A site that mixes exposed hydrophobic side chains, an available strand edge and polar loops poses a mixed chemical problem: a binder must cover the nonpolar surface while satisfying the hydrogen-bonding groups beside it. The target here was such a site on a DUF11 domain-containing protein from Deinococcus, and the binder was an antibody Fv, numbered sequentially along each chain. All structures and binding outcomes below were computed, not measured.

Target sequence: MNVAPIALGALLLGGALAQVSSPLRLQLTQELVTTVTESGRTVEKLSSMPKSVRPGDTLTQVITASNLGKSTLRQASINLPVPRGTEFLGQSTPAGPRWSTEFSRDGGQTFAAAPLKKTITVTENGKSVQKEVIVPPSEYTNVRWVVGAMNSGDTLKFGFRVKVK

Starting antibody: VH: QVQLQQSGAELVRPGASVTLSCKASGYTLTSFFMHWVKQTPVHGLEWIGTILHVVGFNAYNQKFKGKAILTAGKSSSTAYMELRSLTSEDSAVYYCTGGFDDPGYWGQGTLVTVSA VL: DVVMTQTPLSLPVSLGDQASISCRSSQSLKDEFGDEQLHWYLQKPGQSPNLLIYKASNRASGVPDRFSGSGSGTDFTLKISRVEAEDLGVYFCSQYVDNPPTFGGGTKLEIK

The predicted pose of the binder on its target:
């Protein structure tokens, strides 16, 4: 059975992707976030395997990473692109005791902690002046988790939310 | 059938960097681990690290922290390894492999010689 | 790291002989699913390693039945029932039950 090519950063409508190299297991899933009313309260529901999505829909991008080995795995990282046709909503798995969360705005070439900053040139009193401004989440292209330790038997979940354009 | 074709031999000076490539052909896989292995007469075979391109996953042997950087090409069938700050200890044959059990495809190896 | 110890380091043979190569690990290679994550390779002169046996006892595609693997836990053996000239080279065992994957030091099978 042949596996069809999947471009990095493409939407995986209705799908999950899992790969194994013993003892490592990785699974990428996408779920549709919907809002329903239960007993007068607004509650979010996750729908896996959506058949289609529409502009304005919110999706979660989740990678599940497992270390089935007996030793702690150090020096691991996961760099997920914001899928084409979506924009990052500013919600991601925050830094934890054993990992950091970093972001890119240049397609994964450079990474830094949020908020990302960029330098722009503005005119003040007829002169060009360089100024730092905060990069909006809509300009983020990648989310990376740098994992200092995946302990024996760990299953770690990392994710972020996007809006379909 | 899958083949892993590696880039040609490199003769480089100490302190430089070099980037090796590994291209998969016989296209039946788009989403598999690509491992890199160093071979020397003194230390035998040593795992450097791995990349799973489709989810942007990397993991490294702690011995090679800061020495090796694994990336994947934009066109999805090529993996790269950059070796930084080369010394004579980095002179070796370097292999890429799709895995250690079946089917276990290995590239042909790339000789790197670091010489003043 | 899991230490992989191969013996002998060199194994001189005559063609047609039986050969036996040992691989011992510093810890069990049995994974959570019961598989022995021990693999054997042959590196012929001037070539890359080629998979012979995976998960202790399974022959890779195209490997002749004169090659067999056995063992469990920490002690594993590769046997060649009748050595042929094409079998000469260096044999390696490997494990990937735990990070990092590690390899034995090799056994050179050569003509007496």
């Amino acid at each position: 059975m042949n596996v069809a090519p999947i471009a990095l950063g493409a939407l995986l409508l209705g799908g999950a992707l899992a790969q194994v190299s013993s003892p490592l297991r990785l699974q990428l899933t996408q779920e549709l976030v919907t809002t329903v009313t239960e007993s007068g309260r607004t509650v979010e529901k996750l729908s896996s395997m959506p058949k289609s999505v529409r502009p304005g829909d919110t999706l979660t991008q989740v990678i599940t990473a497992s270390n089935l080995g007996k030793s702690t795995l150090r020096q691991a990282s996961i760099n997920l692109p914001v899928p084409r046709g979506t924009e990052f909503l500013g919600q991601s798995t925050p830094a934890g005791p054993r990992w950091s969360t970093e972001f890119s705005r240049d397609g994964g070439q450079t990474f830094a902690a949020a908020p990302l900053k960029k330098t722009i040139t503005v005119t003040e009193n007829g002169k060009s002046v360089q100024k730092e401004v905060i990069v909006p989440p809509s300009e983020y292209t990648n989310v990376r988790w740098v994992v200092g330790a995946m302990n024996s038997g760990d299953t770690l979940k990392f994710g972020f939310r996007v809006k379909v354009k | 059938q899958v083949q892993l074709q590696q880039s040609g031999a490199e003769l480089v000076r100490p302190g430089a960097s070099v980037t090796l490539s590994c291209k998969a052909s016989g296209y039946t896989l788009t989403s598999f681990f690509m491992h890199w292995v160093k071979q020397t007469p003194v230390h035998g075979l040593e795992w450097i690290g791995t990349i799973l391109h489709v989810v942007g996953f990397n993991a490294y042997n702690q011995k090679f922290k800061g020495k090796a950087i694994l990336t994947a090409g934009k066109s999805s069938s090529t993996a790269y390894m950059e070796l930084r700050s080369l010394t004579s200890e980095d002179s070796a044959v370097y292999y890429c492999t799709g895995g250690f059990d079946d089917p276990g495809y290995w590239g042909q190896g790339t000789l790197v010689t670091v010489s003043a | 790291d899991v230490v992989m110890t191969q013996t002998p380091l060199s194994l001189p043979v005559s063609l047609g002989d039986q050969a036996s190569i040992s691989c011992r690990s510093s810890q069990s290679l049995k994974d959570e699913f019961g598989d022995e994550q021990l693999h054997w390779y042959l590196q012929k002169p001037g070539q890359s390693p080629n998979l012979l046996i995976y998960k202790a006892s399974n022959r890779a595609s195209g490997v002749p039945d004169r090659f067999s693997g056995s063992g469990s836990g920490t002690d594993f053996t590769l046997k060649i029932s009748r050595v042929e000239a094409e079998d000469l080279g260096v044999y390696f065992c490997s494990q990937y039950v735990d990070n990092p994957p590690t390899f034995g030091g090799g056994t050179k099978l050569e003509i007496k």

The starting model served as the baseline, the best design so far, from which variants were made and against which they were judged. Its heavy-chain CDR-H2 ran along the target strand from Gln75 to Asn79 and lay against Leu24 and Leu26, while light-chain CDR-L3 met the loop from Gly69 to Ser71.

With heavy-chain S31P and G56E and light-chain D31E, predicted binding dropped sharply. Heavy-chain Ser31 and Gly56 had made backbone hydrogen bonds to target Gln19 and Asn79, respectively, while light-chain Asp31 grazed target Ser22. No reliable complex emerged. Proline restricts the backbone and glutamate adds bulk and charge where glycine had neither, so either could have disturbed those bonds.

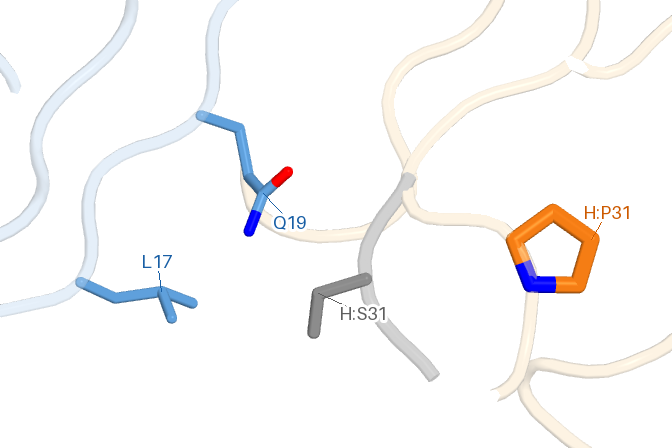
Heavy-chain S31P overlaid on the baseline pose near target Leu17 and Gln19, with the old side chain gray, the new one orange and target residues blue. Dashes in these pictures mark polar contacts in a single prediction; the text counts only contacts that most of the models share.

Heavy-chain S31N, V54I and G56T made the antibody a much poorer predicted binder, with no dependable pose. Val54 had rested against target Leu17, and isoleucine is a modest enlargement. The likelier strain came from placing β-branched threonine at Gly56, within the strand pairing, though its effect was not separated from the others.

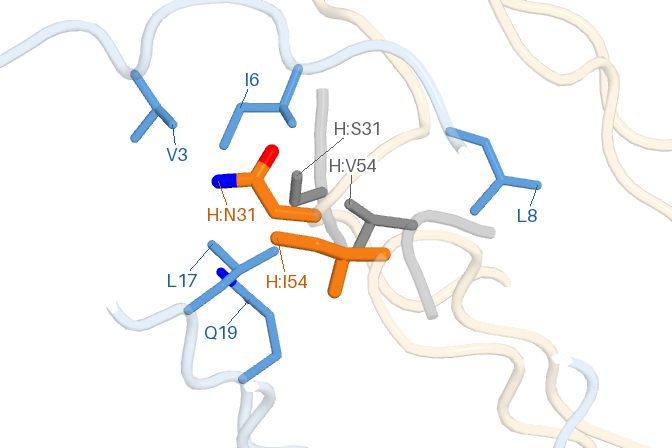
Heavy-chain V54I and S31N overlaid on the baseline pose, with target Val3, Ile6, Leu8, Leu17 and Gln19.

Heavy-chain T30S, F33A and N58D appeared to impair modelled binding severely, leaving the pose uncertain. Thr30 had only brushed target Pro5, and Asn58 had paired with target Ser77 through its backbone. Phe33, in CDR-H1, had covered target Gln19, Val20, Ser21, Leu24 and Leu26, so shrinking it to a methyl group plausibly left a cavity.

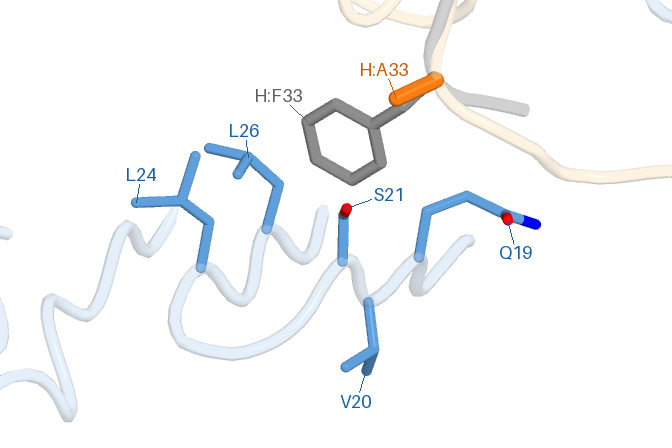
Heavy-chain F33A overlaid on the baseline pose, with target Gln19, Val20, Ser21, Leu24 and Leu26.

After heavy-chain Y27F and A59F and light-chain N99T, the antibody was predicted to hold the target far more loosely than the baseline did. Heavy-chain Tyr27 had contacted target Pro5, and Ala59 sat against target Leu73 and Ala76, where a ring may not fit. Light-chain Asn99 had touched target Pro23 and Leu73 and hydrogen-bonded to Asn67. Without a trustworthy pose, the cause stayed open.

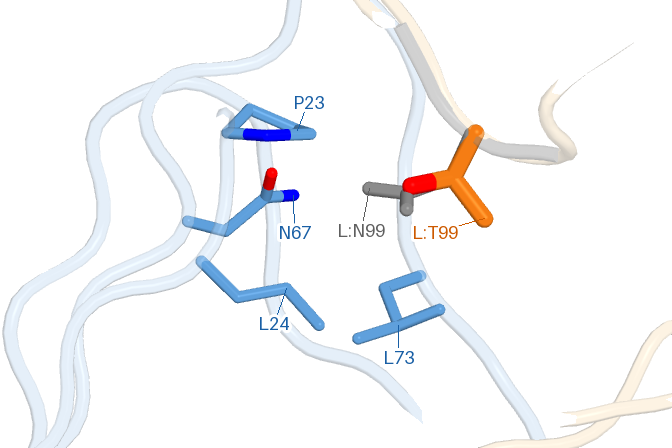
Light-chain N99T overlaid on the baseline pose, with target Pro23, Leu24, Asn67 and Leu73.

The expected affinity with heavy-chain G56L and light-chain Q37Y and N99V trailed the baseline's by a wide margin, and the complex could not be placed reliably. Heavy-chain Gly56 again acquired a side chain beside target Asn79. Light-chain Gln37, against target Ser22, became bulkier, while valine at light-chain 99 could not hydrogen-bond to target Asn67 as asparagine had. Any of these might have contributed.

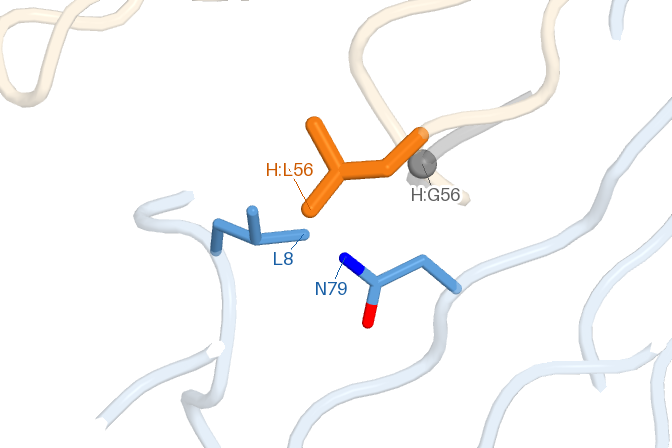
Heavy-chain G56L overlaid on the baseline pose, with target Leu8 and Asn79.

Next came heavy-chain T30I and N58I with light-chain N99L, and the predicted hold became much tighter. Light-chain Leu99 gave up the hydrogen bond to target Asn67, kept Pro23 and Leu73, and reached Leu24. Leucine extends farther than threonine or valine and may fill this nonpolar corner better. Heavy-chain Ile58 preserved the backbone bond to target Ser77, consistent with isoleucine's preference for strands, while Ile30 made no lasting contact. Credit could not be divided, and all three mutations entered the baseline.

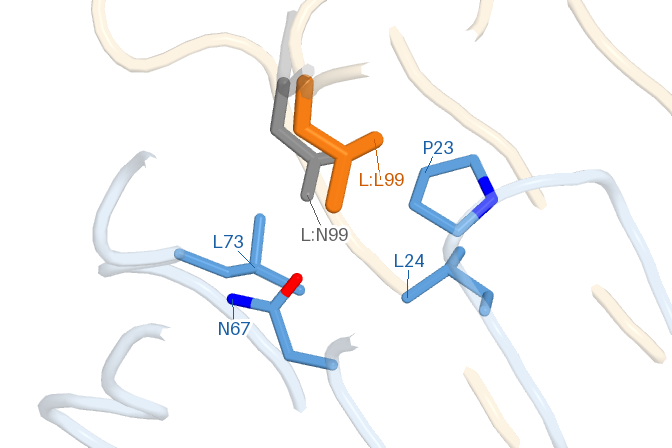
Light-chain N99L with target Pro23, Leu24, Asn67 and Leu73.

With heavy-chain S31T and F32N and light-chain V97A, modelled binding rose. Heavy-chain Ser31 had only skimmed target Gln19 in the baseline, whereas Thr31, with its extra methyl group, settled against target Val3. Heavy-chain Asn32 and light-chain Ala97 remained peripheral. Elsewhere, heavy-chain Phe100 gained target Ser21, Pro23 and Leu24, while heavy-chain Phe33 lost Ser21 and light-chain Tyr96 stopped packing against Ser22 and Pro23. The smaller side chains may have let the loops resettle. This design became the baseline.

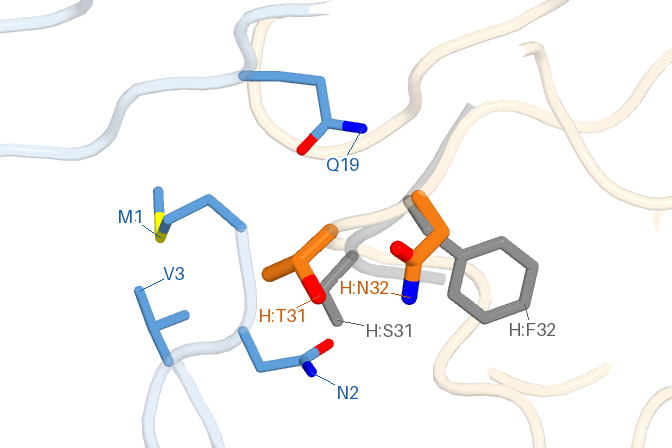
Heavy-chain S31T and F32N with target Met1, Asn2, Val3 and Gln19.

Heavy-chain V54L, F100P and P103I left predicted binding about the same. Leu54 kept target Leu17 and added Leu28, but Pro100 lost the ring's contacts, and position 103 stayed away from the target. Heavy-chain Phe33 regained target Val20 and Ser21, and Thr31 made a backbone bond to Gln19. Meanwhile heavy-chain His53 lost target Leu8, Asp101 lost its hydrogen bond to Ser21, and light-chain Phe33 lost Val20. Gains and losses seemingly cancelled, and the baseline was kept.

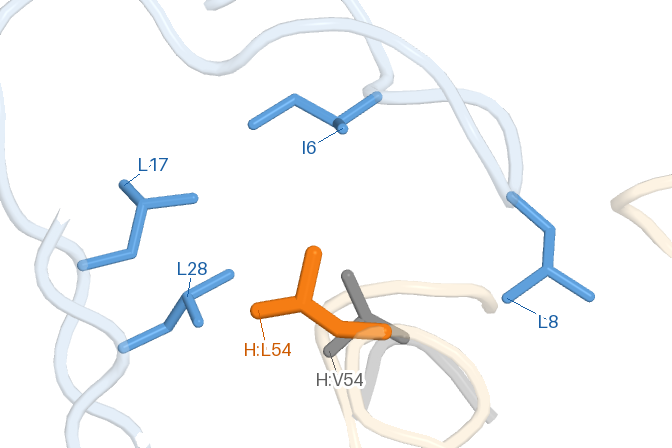
Heavy-chain V54L with target Ile6, Leu8, Leu17 and Leu28.

Heavy-chain I30Q and F57Y with light-chain Q27L appeared to weaken computed binding greatly, yielding no credible pose. Heavy-chain Ile30 and light-chain Gln27 had been marginal, near target Ile6 and Lys70 respectively. Heavy-chain Phe57, however, had nestled among target Leu24, Leu26, Ala76 and Ile78, where a hydroxyl might have been crowded or buried without a partner.

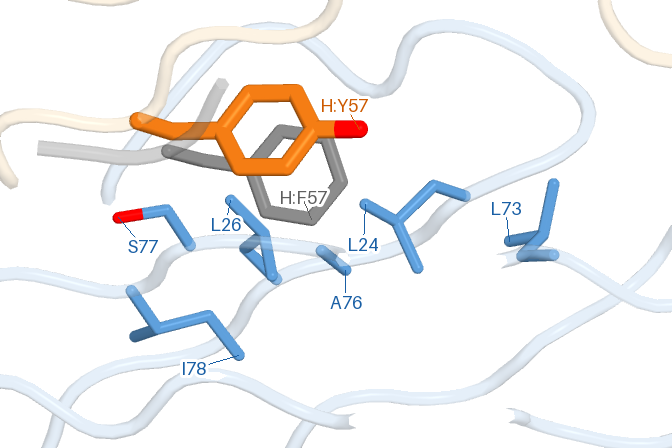
Heavy-chain F57Y with target Leu24, Leu26, Leu73, Ala76, Ser77 and Ile78.

After heavy-chain T28N and light-chain K30L and D98S, the modelled grip was far looser than the baseline's, and the pose was unresolved. The first two positions had no persistent target contact. Light-chain Asp98 had lain against target Gly69, Lys70 and Ser71, hydrogen-bonding to the Lys70 and Ser71 backbone and the Ser71 side chain. Serine, shorter and uncharged, probably could not reproduce that network.

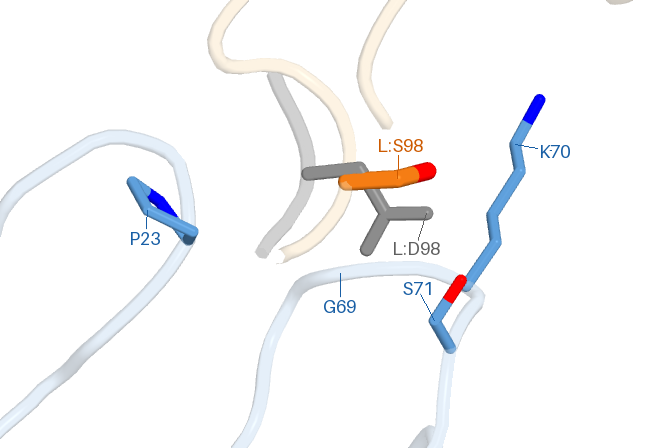
Light-chain D98S overlaid on the baseline pose, with target Pro23, Gly69, Lys70 and Ser71.

The predicted affinity conferred by heavy-chain T31F and F57L and light-chain D31Q fell far below the baseline's, with no convincing complex. Leucine kept heavy-chain 57 nonpolar but lacked the flat ring, suggesting that shape might matter there too. Heavy-chain Thr31 and light-chain Asp31, against target Val3 and Ser22 respectively, also grew, so crowding was another possibility.

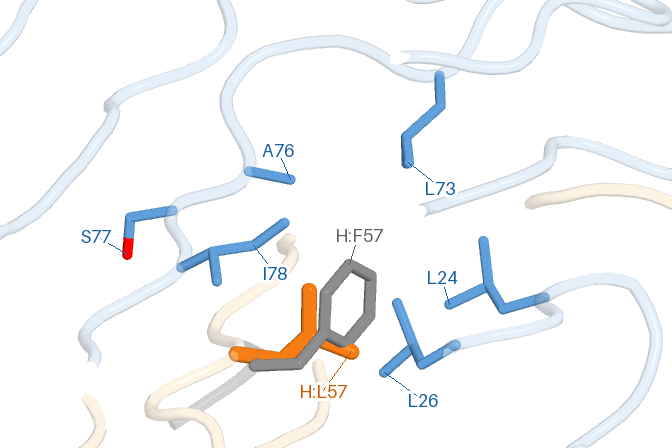
Heavy-chain F57L with target Leu24, Leu26, Leu73, Ala76, Ser77 and Ile78.

The next design combined heavy-chain L52A with light-chain Y96H and D98S, and its expected hold was much looser. Alanine shortened the heavy-chain leucine that had covered target Gln19 and Leu26. Light-chain Tyr96 had bonded to target Ser22 through its backbone, which histidine could in principle still do, but the Asp98 carboxylate was again missing. No firm pose was available to distinguish these effects.

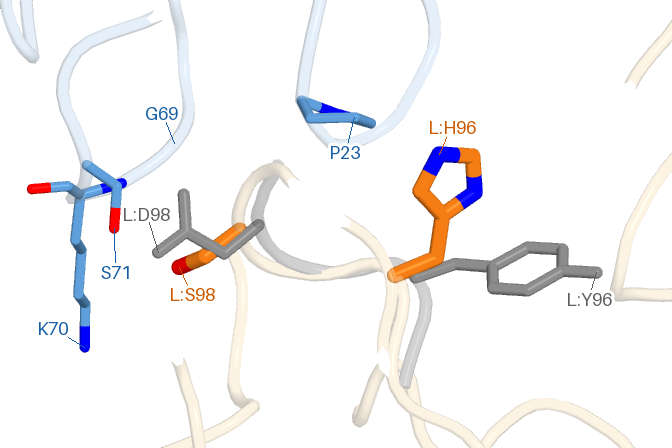
Light-chain D98S and Y96H overlaid on the baseline pose, with target Pro23, Gly69, Lys70 and Ser71.

With heavy-chain F33P, L52N and I58L, predicted binding dropped steeply and the pose became unreliable. Phe33 and Leu52 had shared target Gln19 and Leu26, so removing the ring and making its neighbor polar probably uncovered that patch. Leucine at 58 retained the backbone groups needed to pair with target Ser77.

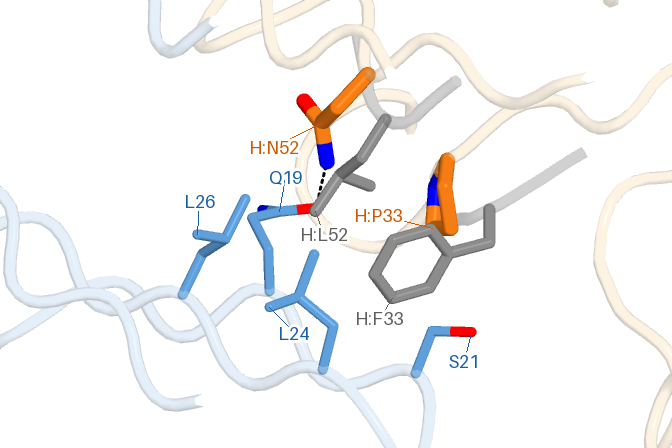
Heavy-chain F33P and L52N overlaid on the baseline pose, with target Gln19, Ser21, Leu24 and Leu26.

Heavy-chain F100Y and D101N with light-chain D98S made predicted binding far worse, and the antibody moved to a different pose. In CDR-H3, Phe100 had covered target Ser21, Pro23 and Leu24, and Asp101 had hydrogen-bonded to Ser21. Now Tyr100 lay on target Gly96 and Pro97, Asn101 bonded to the target Ala95 backbone, and light-chain Ser98 had no stable partner. Losing both carboxylates may have unseated the original arrangement.

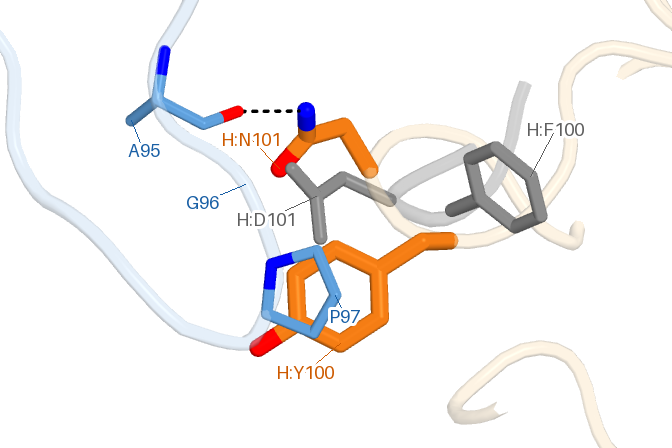
Heavy-chain F100Y and D101N, with the baseline antibody overlaid on the new pose beside target Ala95, Gly96 and Pro97.

Heavy-chain N32S, L52I and I58P appeared to damage modelled binding badly, giving no secure pose. Asn32 had only grazed target Met1 and Gln19, and isoleucine moved the branch point of Leu52 beside target Gln19 and Leu26. Proline at 58 lacked an amide hydrogen and likely disrupted the pairing with target Ser77.

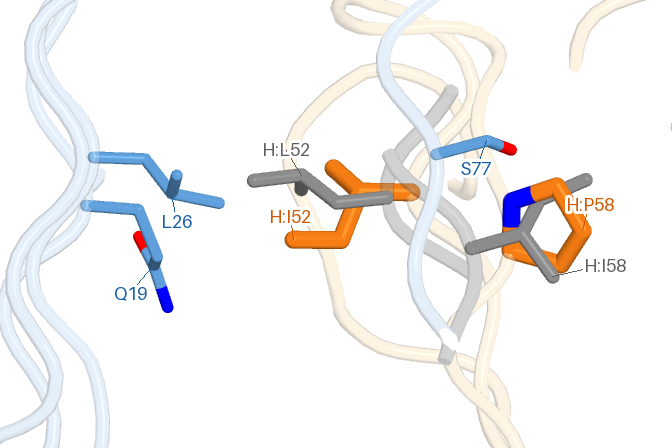
Heavy-chain L52I and I58P overlaid on the baseline pose, with target Gln19, Leu26 and Ser77.

The best design overall carried heavy-chain T30I, S31T, F32N and N58I with light-chain V97A and N99L. It was predicted to bind far better than the start, with a confidently modelled interface.

Final antibody: VH: QVQLQQSGAELVRPGASVTLSCKASGYTLITNFMHWVKQTPVHGLEWIGTILHVVGFIAYNQKFKGKAILTAGKSSSTAYMELRSLTSEDSAVYYCTGGFDDPGYWGQGTLVTVSA VL: DVVMTQTPLSLPVSLGDQASISCRSSQSLKDEFGDEQLHWYLQKPGQSPNLLIYKASNRASGVPDRFSGSGSGTDFTLKISRVEAEDLGVYFCSQYADLPPTFGGGTKLEIK

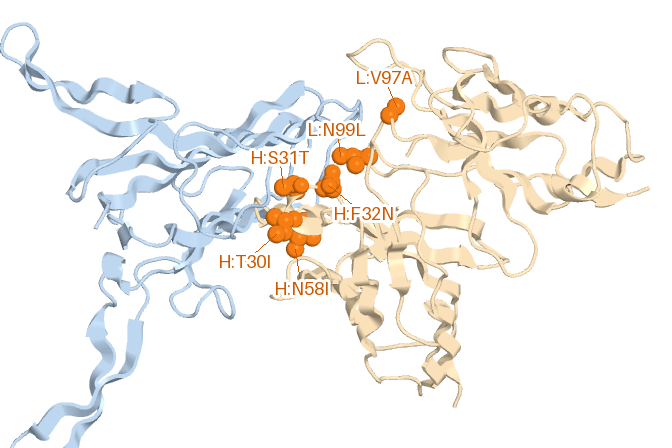
The whole final complex, with the target pale blue, the antibody pale orange and side chains that differ from the start as orange spheres.

Because mutations always came in groups, the preferences of this target remain inferences. The predictions favored nonpolar cover around target Leu24 and Leu26, from heavy-chain Phe33, Leu52, Val55 and Phe57 and light-chain Leu99. They favored backbone pairing with target Asn79, Ser77 and Gln75 through heavy-chain Gly56, strand-friendly Ile58 and Tyr60, and a carboxylate at light-chain 98 for the target's Lys70–Ser71 loop. Small polar residues suited heavy-chain 31 and 32, while heavy-chain Phe100 and Asp101 contributed contacts that seemed replaceable. The predictions argued against adding a side chain at heavy-chain 56, placing proline in the paired strand, shrinking or reshaping the central hydrophobic residues, and trading light-chain Asp98 for serine.